# Shaping an antibody against an acyl carrier protein

How does an antibody grip a surface where carboxylates and greasy side chains lie next to each other? Hydrophobic groups favor burial, but burying a charge costs its surrounding water, and the partner has to offer something in return. That is the problem posed by our target, a small, acidic acyl carrier protein from an unclassified Streptomyces.

Target sequence: MDPIFSTVVTCLHKVLAREVPIEPETSIISDLGLDSLQMIELLLTVEDALQVELDFENMDMDCLESVDAFCRFVSTKG

Starting antibody Fv: VH: EVQLQESGPSLVKPSQTLSLTCSVTGDSITSQVWSWIRKFPGNKLEYMGYIRQDGSTYYHPSLKSRISITRDTSKNQYYLQLNSVTTEDTATYYCASGYGDVWGAGTTVTVSS VL: DIVLTQSPATLSVTPGDSVSLSCRASQSVMKFFHWYQQKSHESPRLLIKYASIRASGIPSRFSGSGSGTDFTLSINSVETEDFGMYFCQQDFDGPSTFGGGTKLEIK

A model of the two together, with the target as the first chain:
């Protein structure tokens, strides 16, 4: 399992406070029901876990249409 | 397919408690965030609050002293209580999923003596 | 509270026209900003989430843009079913708030 993918899944489970099945095609913004505070918490938790900086104001939100797309976006920030 | 349906009284007297139920089908009540939103006469929308997957809640500050959002996981329902209502609480009340991608049909509540 | 100001209040168009609806936030909401449609006697329907992402089942003639304080909903080639109210929403900070709405009506 890709380390970035497994870390993002762990962050999602933490923010959701439960362990749901998450697939590469799962939409962060459509399938998981995160509110804006949970979304911000997710982004900050991922930044901390992977030691990257995500530029939230300029971030293309299309990268949240799947976990796989988000993982690719995150991988460019290392 | 997720569906939401509001139920409760259509008429409530001032100073009483407004209690509404949202019945959720097609998804577990613990799988996402569920909200209450109301629309006043004149097309003004107000986001009242929500209950998260872990059961924690957020309330609009102007309502914080009189609002309660709760749920019953065995019935797959969540609830709105609004205490000490006045005529200014007359509105159409909606329950909605997460970002509001699924809404109930709404229930109109009139507060009048 | 973050105030959302929608303009124009009413927009009268002929089917086939392309239109843009504006919403301005009183302070930055980054991209935590959403658009809804509400037709007469219906519940609101989510059109655009996070400024630019079409919700499931929304036709490609709807698009959104913007970040920070200035946001636009564009409808390319308005269809008869598009007439109704349009609301913007922010959920970045403080209580989530809605704009006052833009009525899209047939000319």
């Amino acid at each position: 399992m890709d380390p970035i993918f497994s870390t993002v899944v762990t962050c999602l489970h933490k923010v959701l406070a439960r362990e749901v099945p998450i697939e590469p095609e799962t939409s962060i913004i459509s399938d998981l029901g995160l509110d804006s505070l949970q979304m911000i918490e997710l982004l900050l938790t991922v930044e901390d876990a992977l030691q990257v900086e995500l530029d939230f104001e300029n971030m293309d939100m299309d990268c949240l249409e799947s976990v796989d797309a988000f993982c690719r976006f995150v991988s460019t920030k290392g | 397919e997720v569906q939401l349906q509001e139920s409760g009284p259509s008429l409530v007297k001032p100073s009483q408690t407004l209690s509404l139920t949202c019945s959720v089908t097609g998804d577990s009540i613990t799988s996402q965030v569920w909200s209450w939103i109301r629309k006043f006469p004149g097309n003004k929308l107000e986001y009242m609050g929500y209950i998260r997957q872990d059961g924690s809640t957020y309330y609009h500050p102007s309502l914080k002293s009189r609002i309660s959002i709760t749920r019953d996981t065995s019935k797959n329902q969540y609830y709105l209580q609004l205490n000490s209502v006045t005529t200014e609480d007359t509105a159409t009340y909606y329950c909605a999923s997460g970002y509001g991608d699924v809404w109930g049909a709404g229930t109109t509540v009139t507060v009048s003596s | 509270d973050i105030v959302l100001t929608q303009s124009p209040a009413t927009l009268s168009v002929t089917p086939g026209d392309s239109v843009s609806l504006s919403c301005r936030a009183s302070q930055s909401v980054m991209k935590f900003f959403h658009w809804y449609q509400q037709k007469s006697h219906e519940s609101p329907r989510l059109l655009i989430k996070y400024a630019s992402i079409r919700a499931s089942g929304i036709p490609s003639r709807f698009s959104g843009s913007g970040s920070g304080t200035d946001f636009t909903l564009s409808i390319n080639s308005v269809e008869t079913e598009d007439f109704g109210m349009y609301f913007c929403q922010q959920d970045f900070d403080g209580p989530s708030t809605f704009g006052g709405g833009t009525k899209l009506e047939i000319k």

Every structure and outcome here is a model's prediction, and none has been checked by experiment. Antibody residues carry H: for the heavy chain or L: for the light chain, while target residues have no prefix. Numbering is sequential along each chain and follows no antibody scheme.

Each variant is built on the best design so far, the incumbent, and compared with it. The first incumbent is the starting antibody, for which the model finds no reliable binding position.

## L:Y50R

What happens when L:Y50R puts a positive charge in place of an aromatic ring in CDR-L2?

Prediction: The variant is less likely to bind, by the model. Neither the tyrosine nor the arginine version docks convincingly, so contacts cannot explain the difference. Opposing the target's overall charge is not enough here, and L:Tyr50 stays.

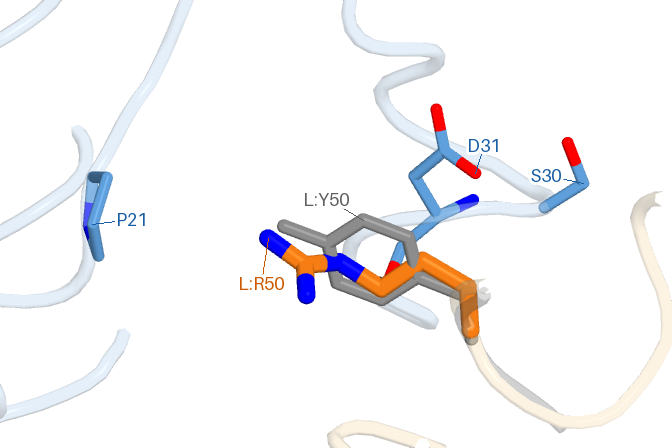
L:Y50R near Pro21, Ser30 and Asp31, with the old binder laid onto the new pose, the old side chain in gray, the new one in orange and target residues in blue. Each close-up shows one of several predicted models, with close polar atoms joined by dashes; only those that persist from model to model count as bonds in the text.

## L:F92I

How does CDR-L3 respond to L:F92I, an exchange of a flat ring for a branched aliphatic group?

Prediction: The modelled interface improves. With phenylalanine there is no dependable pose, whereas L:Ile92 now grazes Ser36 and Ile40 on a target helix. Such light contact hardly accounts for the gain, so perhaps the smaller side chain lets the loop approach. This variant becomes the incumbent.

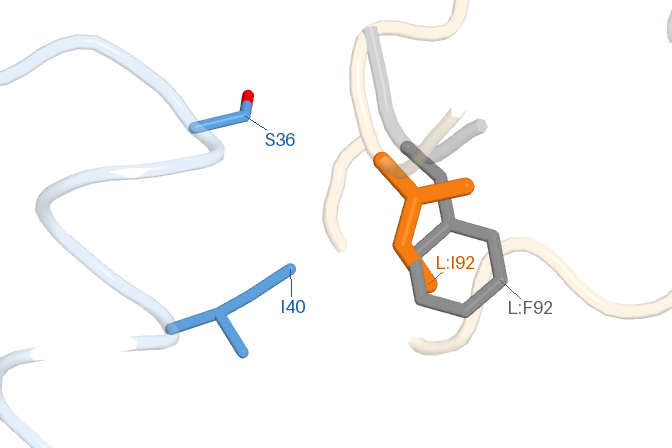
L:F92I beside Ser36 and Ile40.

## H:V33F

And what of H:V33F, which turns a small hydrophobic residue in CDR-H1 into an aromatic one?

Prediction: Predicted affinity increases. The valine rests only against Asp35, while the phenylalanine spreads along Gly33, Leu34 and Asp35. A broad ring plausibly suits this loop because glycine leaves the backbone accessible.

The surroundings shift too. H:Tyr99 and the backbone of L:Ile92 gain hydrogen bonds to Ser36. Meanwhile, H:Gln32 leaves Gly33, and hydrogen bonds from the H:Thr30 backbone to Arg18 and from H:Gln53 to Gln38 disappear. The benefit may therefore come from a reseating of the interface as well as from the ring. H:Phe33 is carried forward.

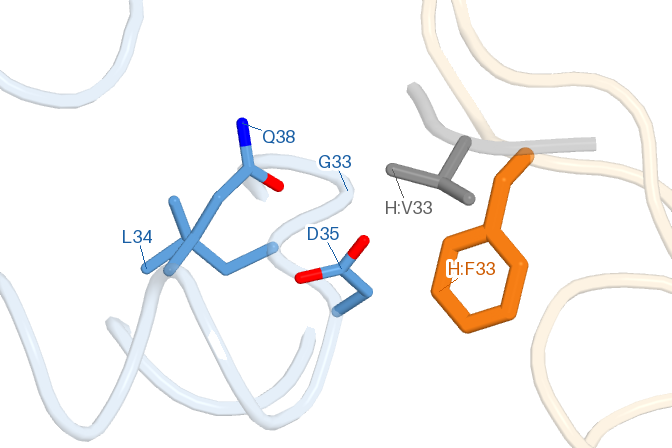
H:V33F with Gly33, Leu34, Asp35 and Gln38.

## L:S52N

Does it matter if L:S52N swaps a hydroxyl for an amide in CDR-L2?

Prediction: Predicted affinity is essentially unchanged. The serine has no consistent target contact, and the asparagine merely brushes Asp60. An amide can hydrogen bond to a carboxylate, but no such bond appears. The incumbent keeps its serine.

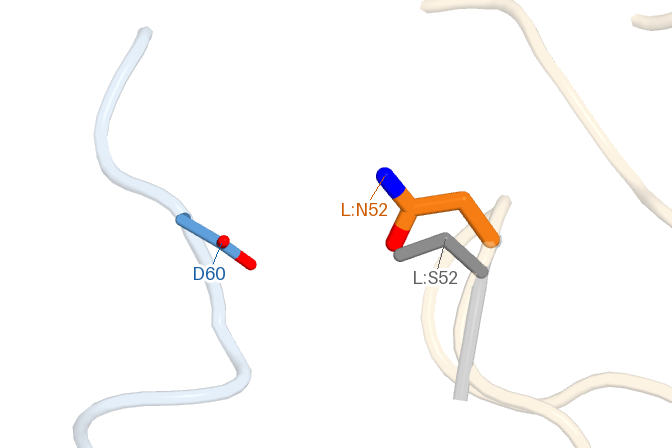
L:S52N next to Asp60.

## L:D93N

What follows from L:D93N, which removes a negative charge from CDR-L3 while preserving the shape?

Prediction: The modelled interface holds about level. Neither residue engages the target steadily, so any repulsion from the aspartate is probably too remote to matter. L:Asp93 remains.

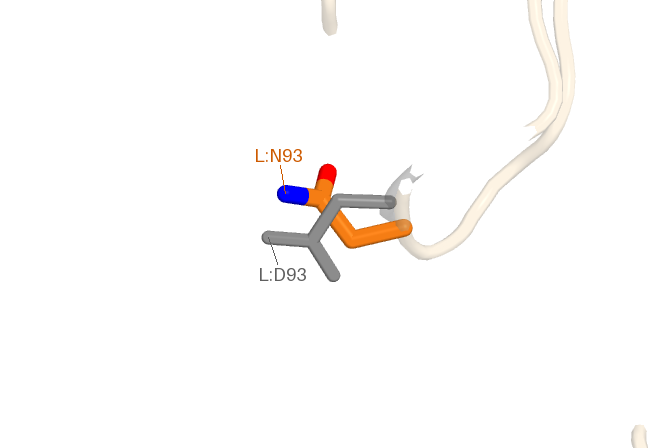
L:D93N, with no target residue close enough to be drawn.

## H:Y99D

Where does H:Y99D, trading tyrosine for a short acid in CDR-H3, leave the design?

Prediction: The variant is about as likely to bind, by the model. Yet H:Tyr99 lies against Asp35 and Ser36 and hydrogen bonds to both the side chain and backbone of Ser36, while the aspartate keeps no steady contact. The contacts do not explain why this loss costs so little. The tyrosine stays, with the lesson that a well-connected residue need not be indispensable.

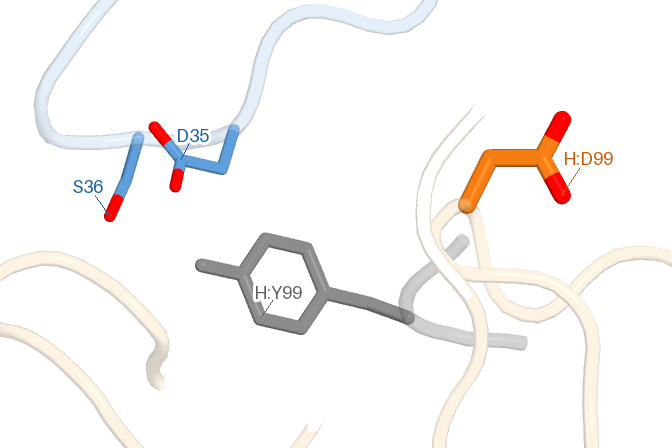
H:Y99D alongside Asp35 and Ser36.

## L:I92V

What is the effect of shortening a CDR-L3 side chain by one carbon with L:I92V?

Prediction: Little changes in predicted affinity. The isoleucine's backbone hydrogen bond to Ser36 gives way to faint contact between the valine and Ser36 and Ile40. Nearby, L:Met30 shifts from Phe56 to Ile40, exchanging hydrophobic partners. Either branched residue seems acceptable, and the incumbent retains isoleucine.

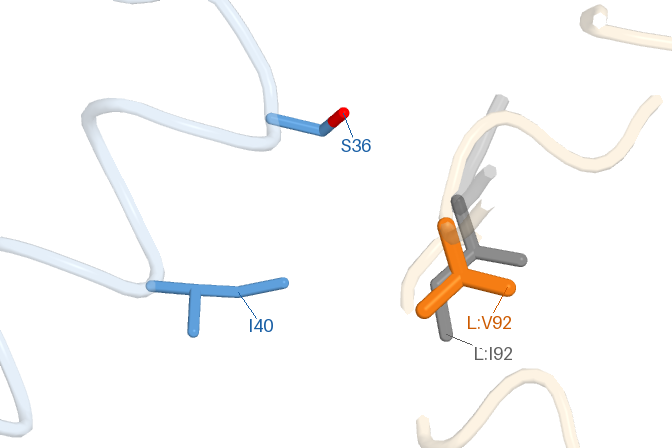
L:I92V with Ser36 and Ile40.

## L:F32W

How does the design fare when L:F32W enlarges an aromatic ring in CDR-L1?

Prediction: The modelled interface deteriorates. L:Phe32 sits against Ser36, Met39 and Ile40, a largely hydrophobic helical face. Tryptophan keeps these partners and also reaches Met61, so lost contact is not the explanation. The larger indole may crowd the site, or bury its polar NH without a partner. Phenylalanine is retained.

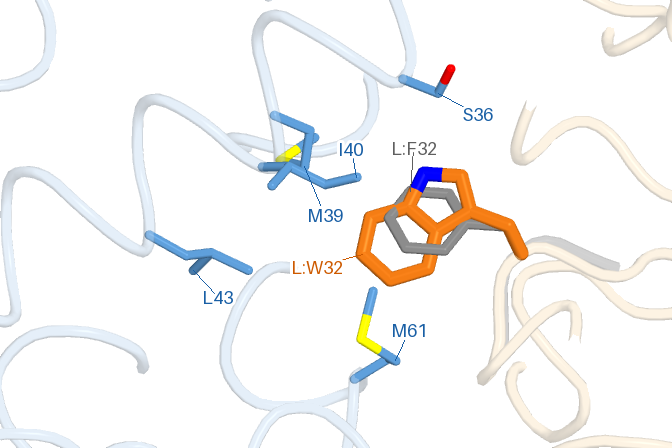
L:F32W among Ser36, Met39, Ile40, Leu43 and Met61.

## L:M30K

What does L:M30K do by giving a flexible CDR-L1 side chain a charged tip?

Prediction: Predicted affinity decreases. Methionine leans on Phe56, whereas lysine lies against Glu57 without forming a salt bridge. The neighboring L:Lys31 also loses its hydrogen bond to the Met59 backbone. A reasonable inference is that the new charge earns too little to repay its desolvation and the disturbance next door. The incumbent stands.

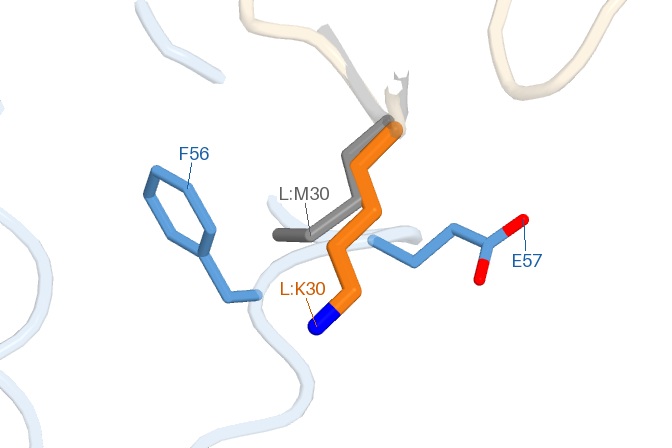
L:M30K near Phe56 and Glu57.

## L:M30L, L:S52N and L:I53L

What results when L:M30L in CDR-L1 arrives together with L:S52N and L:I53L in CDR-L2?

Prediction: This variant is more likely to bind, by the model. L:Leu30 lies against Glu57 where methionine met Phe56, and L:Asn52 just reaches Asp60 where serine had no steady partner. L:Leu53 keeps the isoleucine's contacts with Met61 and Asp62 and extends to Glu65.

Leucine and lysine at light-chain position 30 both move toward Glu57, so that shift alone is unlikely to explain the lysine's result. Leucine brings no charge to desolvate, which may matter. Still, no single replacement can take the credit: L:S52N is neutral alone, and neither leucine is tried separately. All three enter the incumbent.

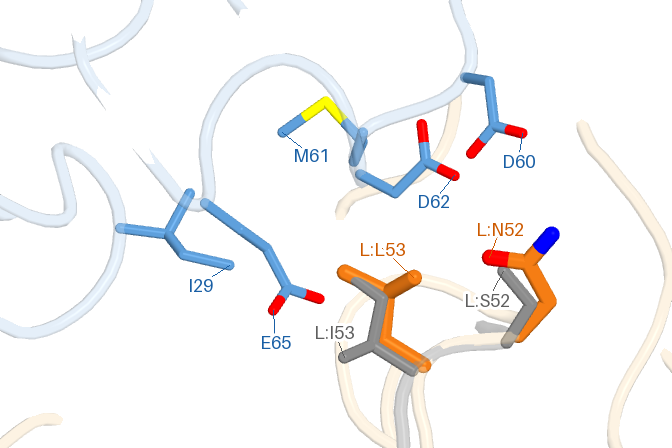
L:I53L and L:S52N with Ile29, Asp60, Met61, Asp62 and Glu65.

## H:S56D

What comes of H:S56D, which adds a negative charge to CDR-H2?

Prediction: Predicted affinity increases. Neither serine nor aspartate holds a steady target contact. Elsewhere, H:Phe33 stops resting on Gly33, and H:Gln53 loses a hydrogen bond to the Gly33 backbone. These changes do not explain the gain, although an indirect effect on the antibody loop is conceivable. H:Asp56 is carried forward.

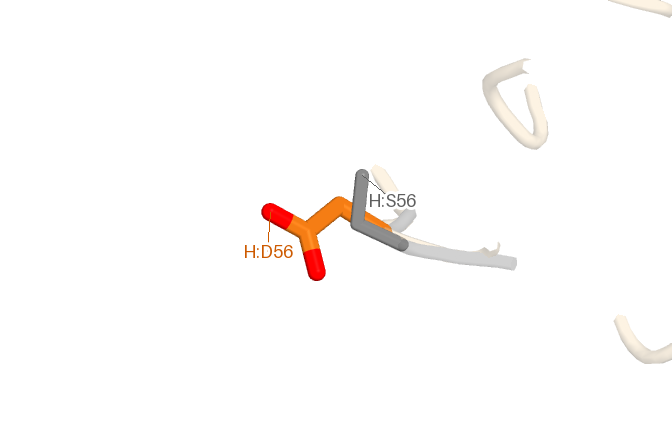
H:S56D, with no target residue within drawing range.

## L:D93N in the current background

With the surrounding loops now altered, what does the acid-to-amide replacement L:D93N do?

Prediction: Predicted affinity again stays about the same. Both side chains still lack a lasting target contact. The result in two backgrounds suggests that this charge matters little, and the aspartate stays.

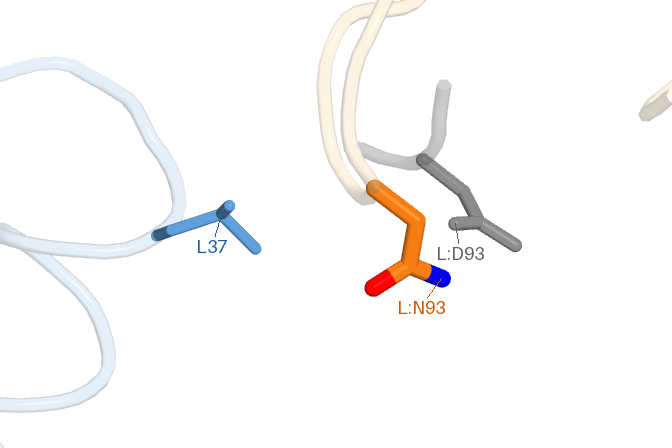
L:D93N in the vicinity of Leu37.

## H:Y58I

How much difference does H:Y58I make by turning a CDR-H2 aromatic residue into an aliphatic one?

Prediction: The modelled interface is neither clearly better nor worse. Tyrosine and isoleucine alike make no steady contact with the target, so the ring and its hydroxyl appear to contribute little. The incumbent is unchanged.

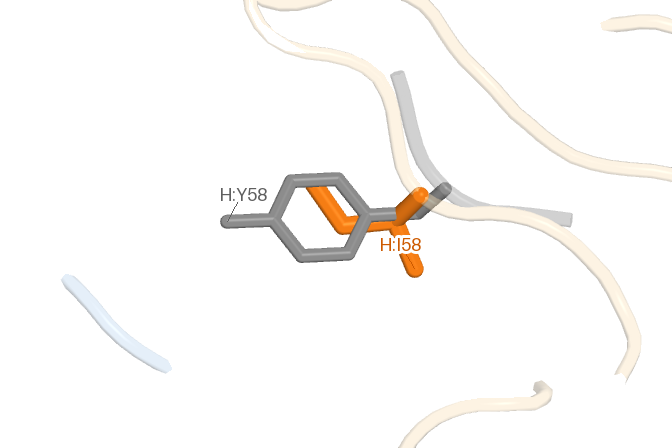
H:Y58I, with no target residue near enough to show.

## H:Q53D

What happens when H:Q53D substitutes a shorter, charged side chain for an amide in CDR-H2?

Prediction: The variant is less likely to bind, by the model. Glutamine rests against Gly33, while aspartate forms a salt bridge with Arg18 instead. Exposed ion pairs compete with water and often yield little, so this one may not make up for the lost fit against the loop. H:Gln53 remains.

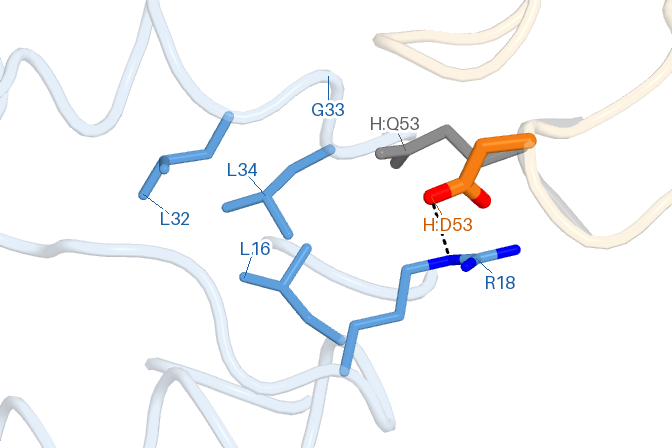
H:Q53D with Leu16, Arg18, Leu32, Gly33 and Leu34.

## H:Y50W, H:R52N and L:L53N

How does the antibody respond to H:Y50W and H:R52N in CDR-H2, combined with L:L53N in CDR-L2?

Prediction: Predicted affinity decreases sharply, and the model can no longer place the antibody with confidence. In the incumbent, H:Tyr50 both contacts and hydrogen bonds to Asp35, H:Arg52 forms a salt bridge with it, and L:Leu53 lies against Met61 and Asp62.

The replacements remove the hydroxyl and the positive charge serving Asp35, and put a polar amide where leucine met methionine. Weakening both ends of the interface is a plausible cause, but the blame cannot be divided among them. None is kept.

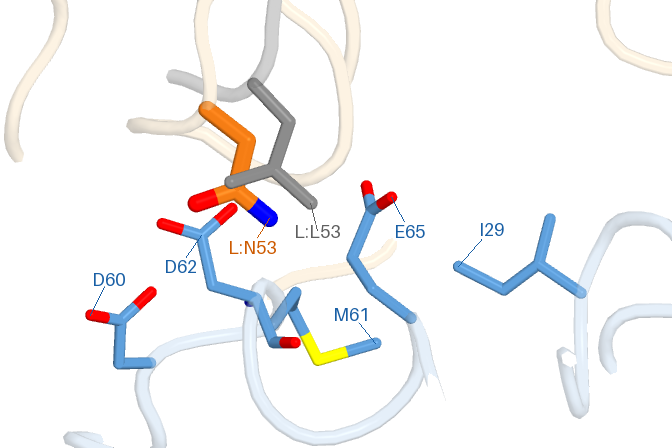
L:L53N with Ile29, Asp60, Met61, Asp62 and Glu65.

## The resulting design

The overall best design carries H:V33F, H:S56D, L:M30L, L:S52N, L:I53L and L:F92I. It is far more likely to bind than the starting antibody, by the model, although confidence in its interface is only moderate.

Final antibody Fv: VH: EVQLQESGPSLVKPSQTLSLTCSVTGDSITSQFWSWIRKFPGNKLEYMGYIRQDGDTYYHPSLKSRISITRDTSKNQYYLQLNSVTTEDTATYYCASGYGDVWGAGTTVTVSS VL: DIVLTQSPATLSVTPGDSVSLSCRASQSVLKFFHWYQQKSHESPRLLIKYANLRASGIPSRFSGSGSGTDFTLSINSVETEDFGMYFCQQDIDGPSTFGGGTKLEIK

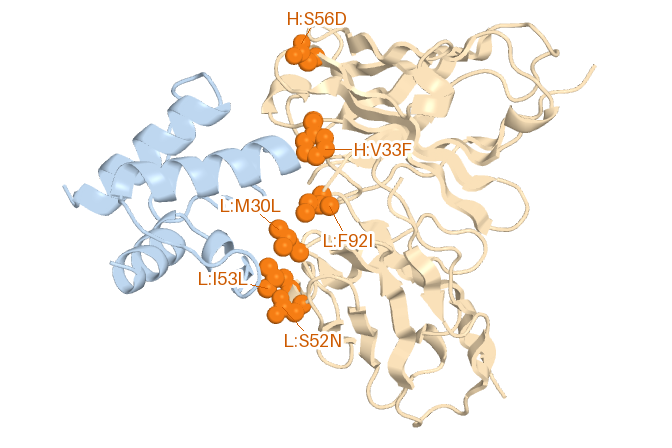
The final complex, with the target in pale blue, the antibody in pale orange and side chains that differ from the start as orange spheres.

## What does this target want from a binder?

Around Asp35, the predictions favor an aromatic surface with matched polar partners. H:Phe33 covers Leu34 and Asp35, H:Tyr50 offers a hydroxyl, H:Arg52 supplies the countercharge, and neutral H:Gln53 rests on Gly33. Ser36 hydrogen bonds with the L:Asp91 backbone and with H:Tyr99, although that tyrosine can give way to aspartate at little predicted cost.

On the light chain, they favor hydrophobic groups of moderate size. L:Phe32 fits against Met39 and Ile40, with isoleucine or valine at position 92. L:Leu30 meets Phe56 and Glu57 in the final model, while L:Tyr50 lies against Ile29 and Met61, and L:Leu53 against Met61 and Asp62. The target's backbone also offers hydrogen bonds, at Met59 to L:Lys31 and at Glu57 to the framework residue L:Ser67. Away from steady contact, H:Asp56 is favored for reasons that remain unclear.

The predictions disfavor extra bulk at light-chain positions 32 and 92, positive charge at light-chain positions 30 and 50, aspartate at heavy-chain position 53, and replacing the polar partners of Asp35 together with L:Leu53. On this acidic surface, they reward good fit more consistently than an added opposite charge.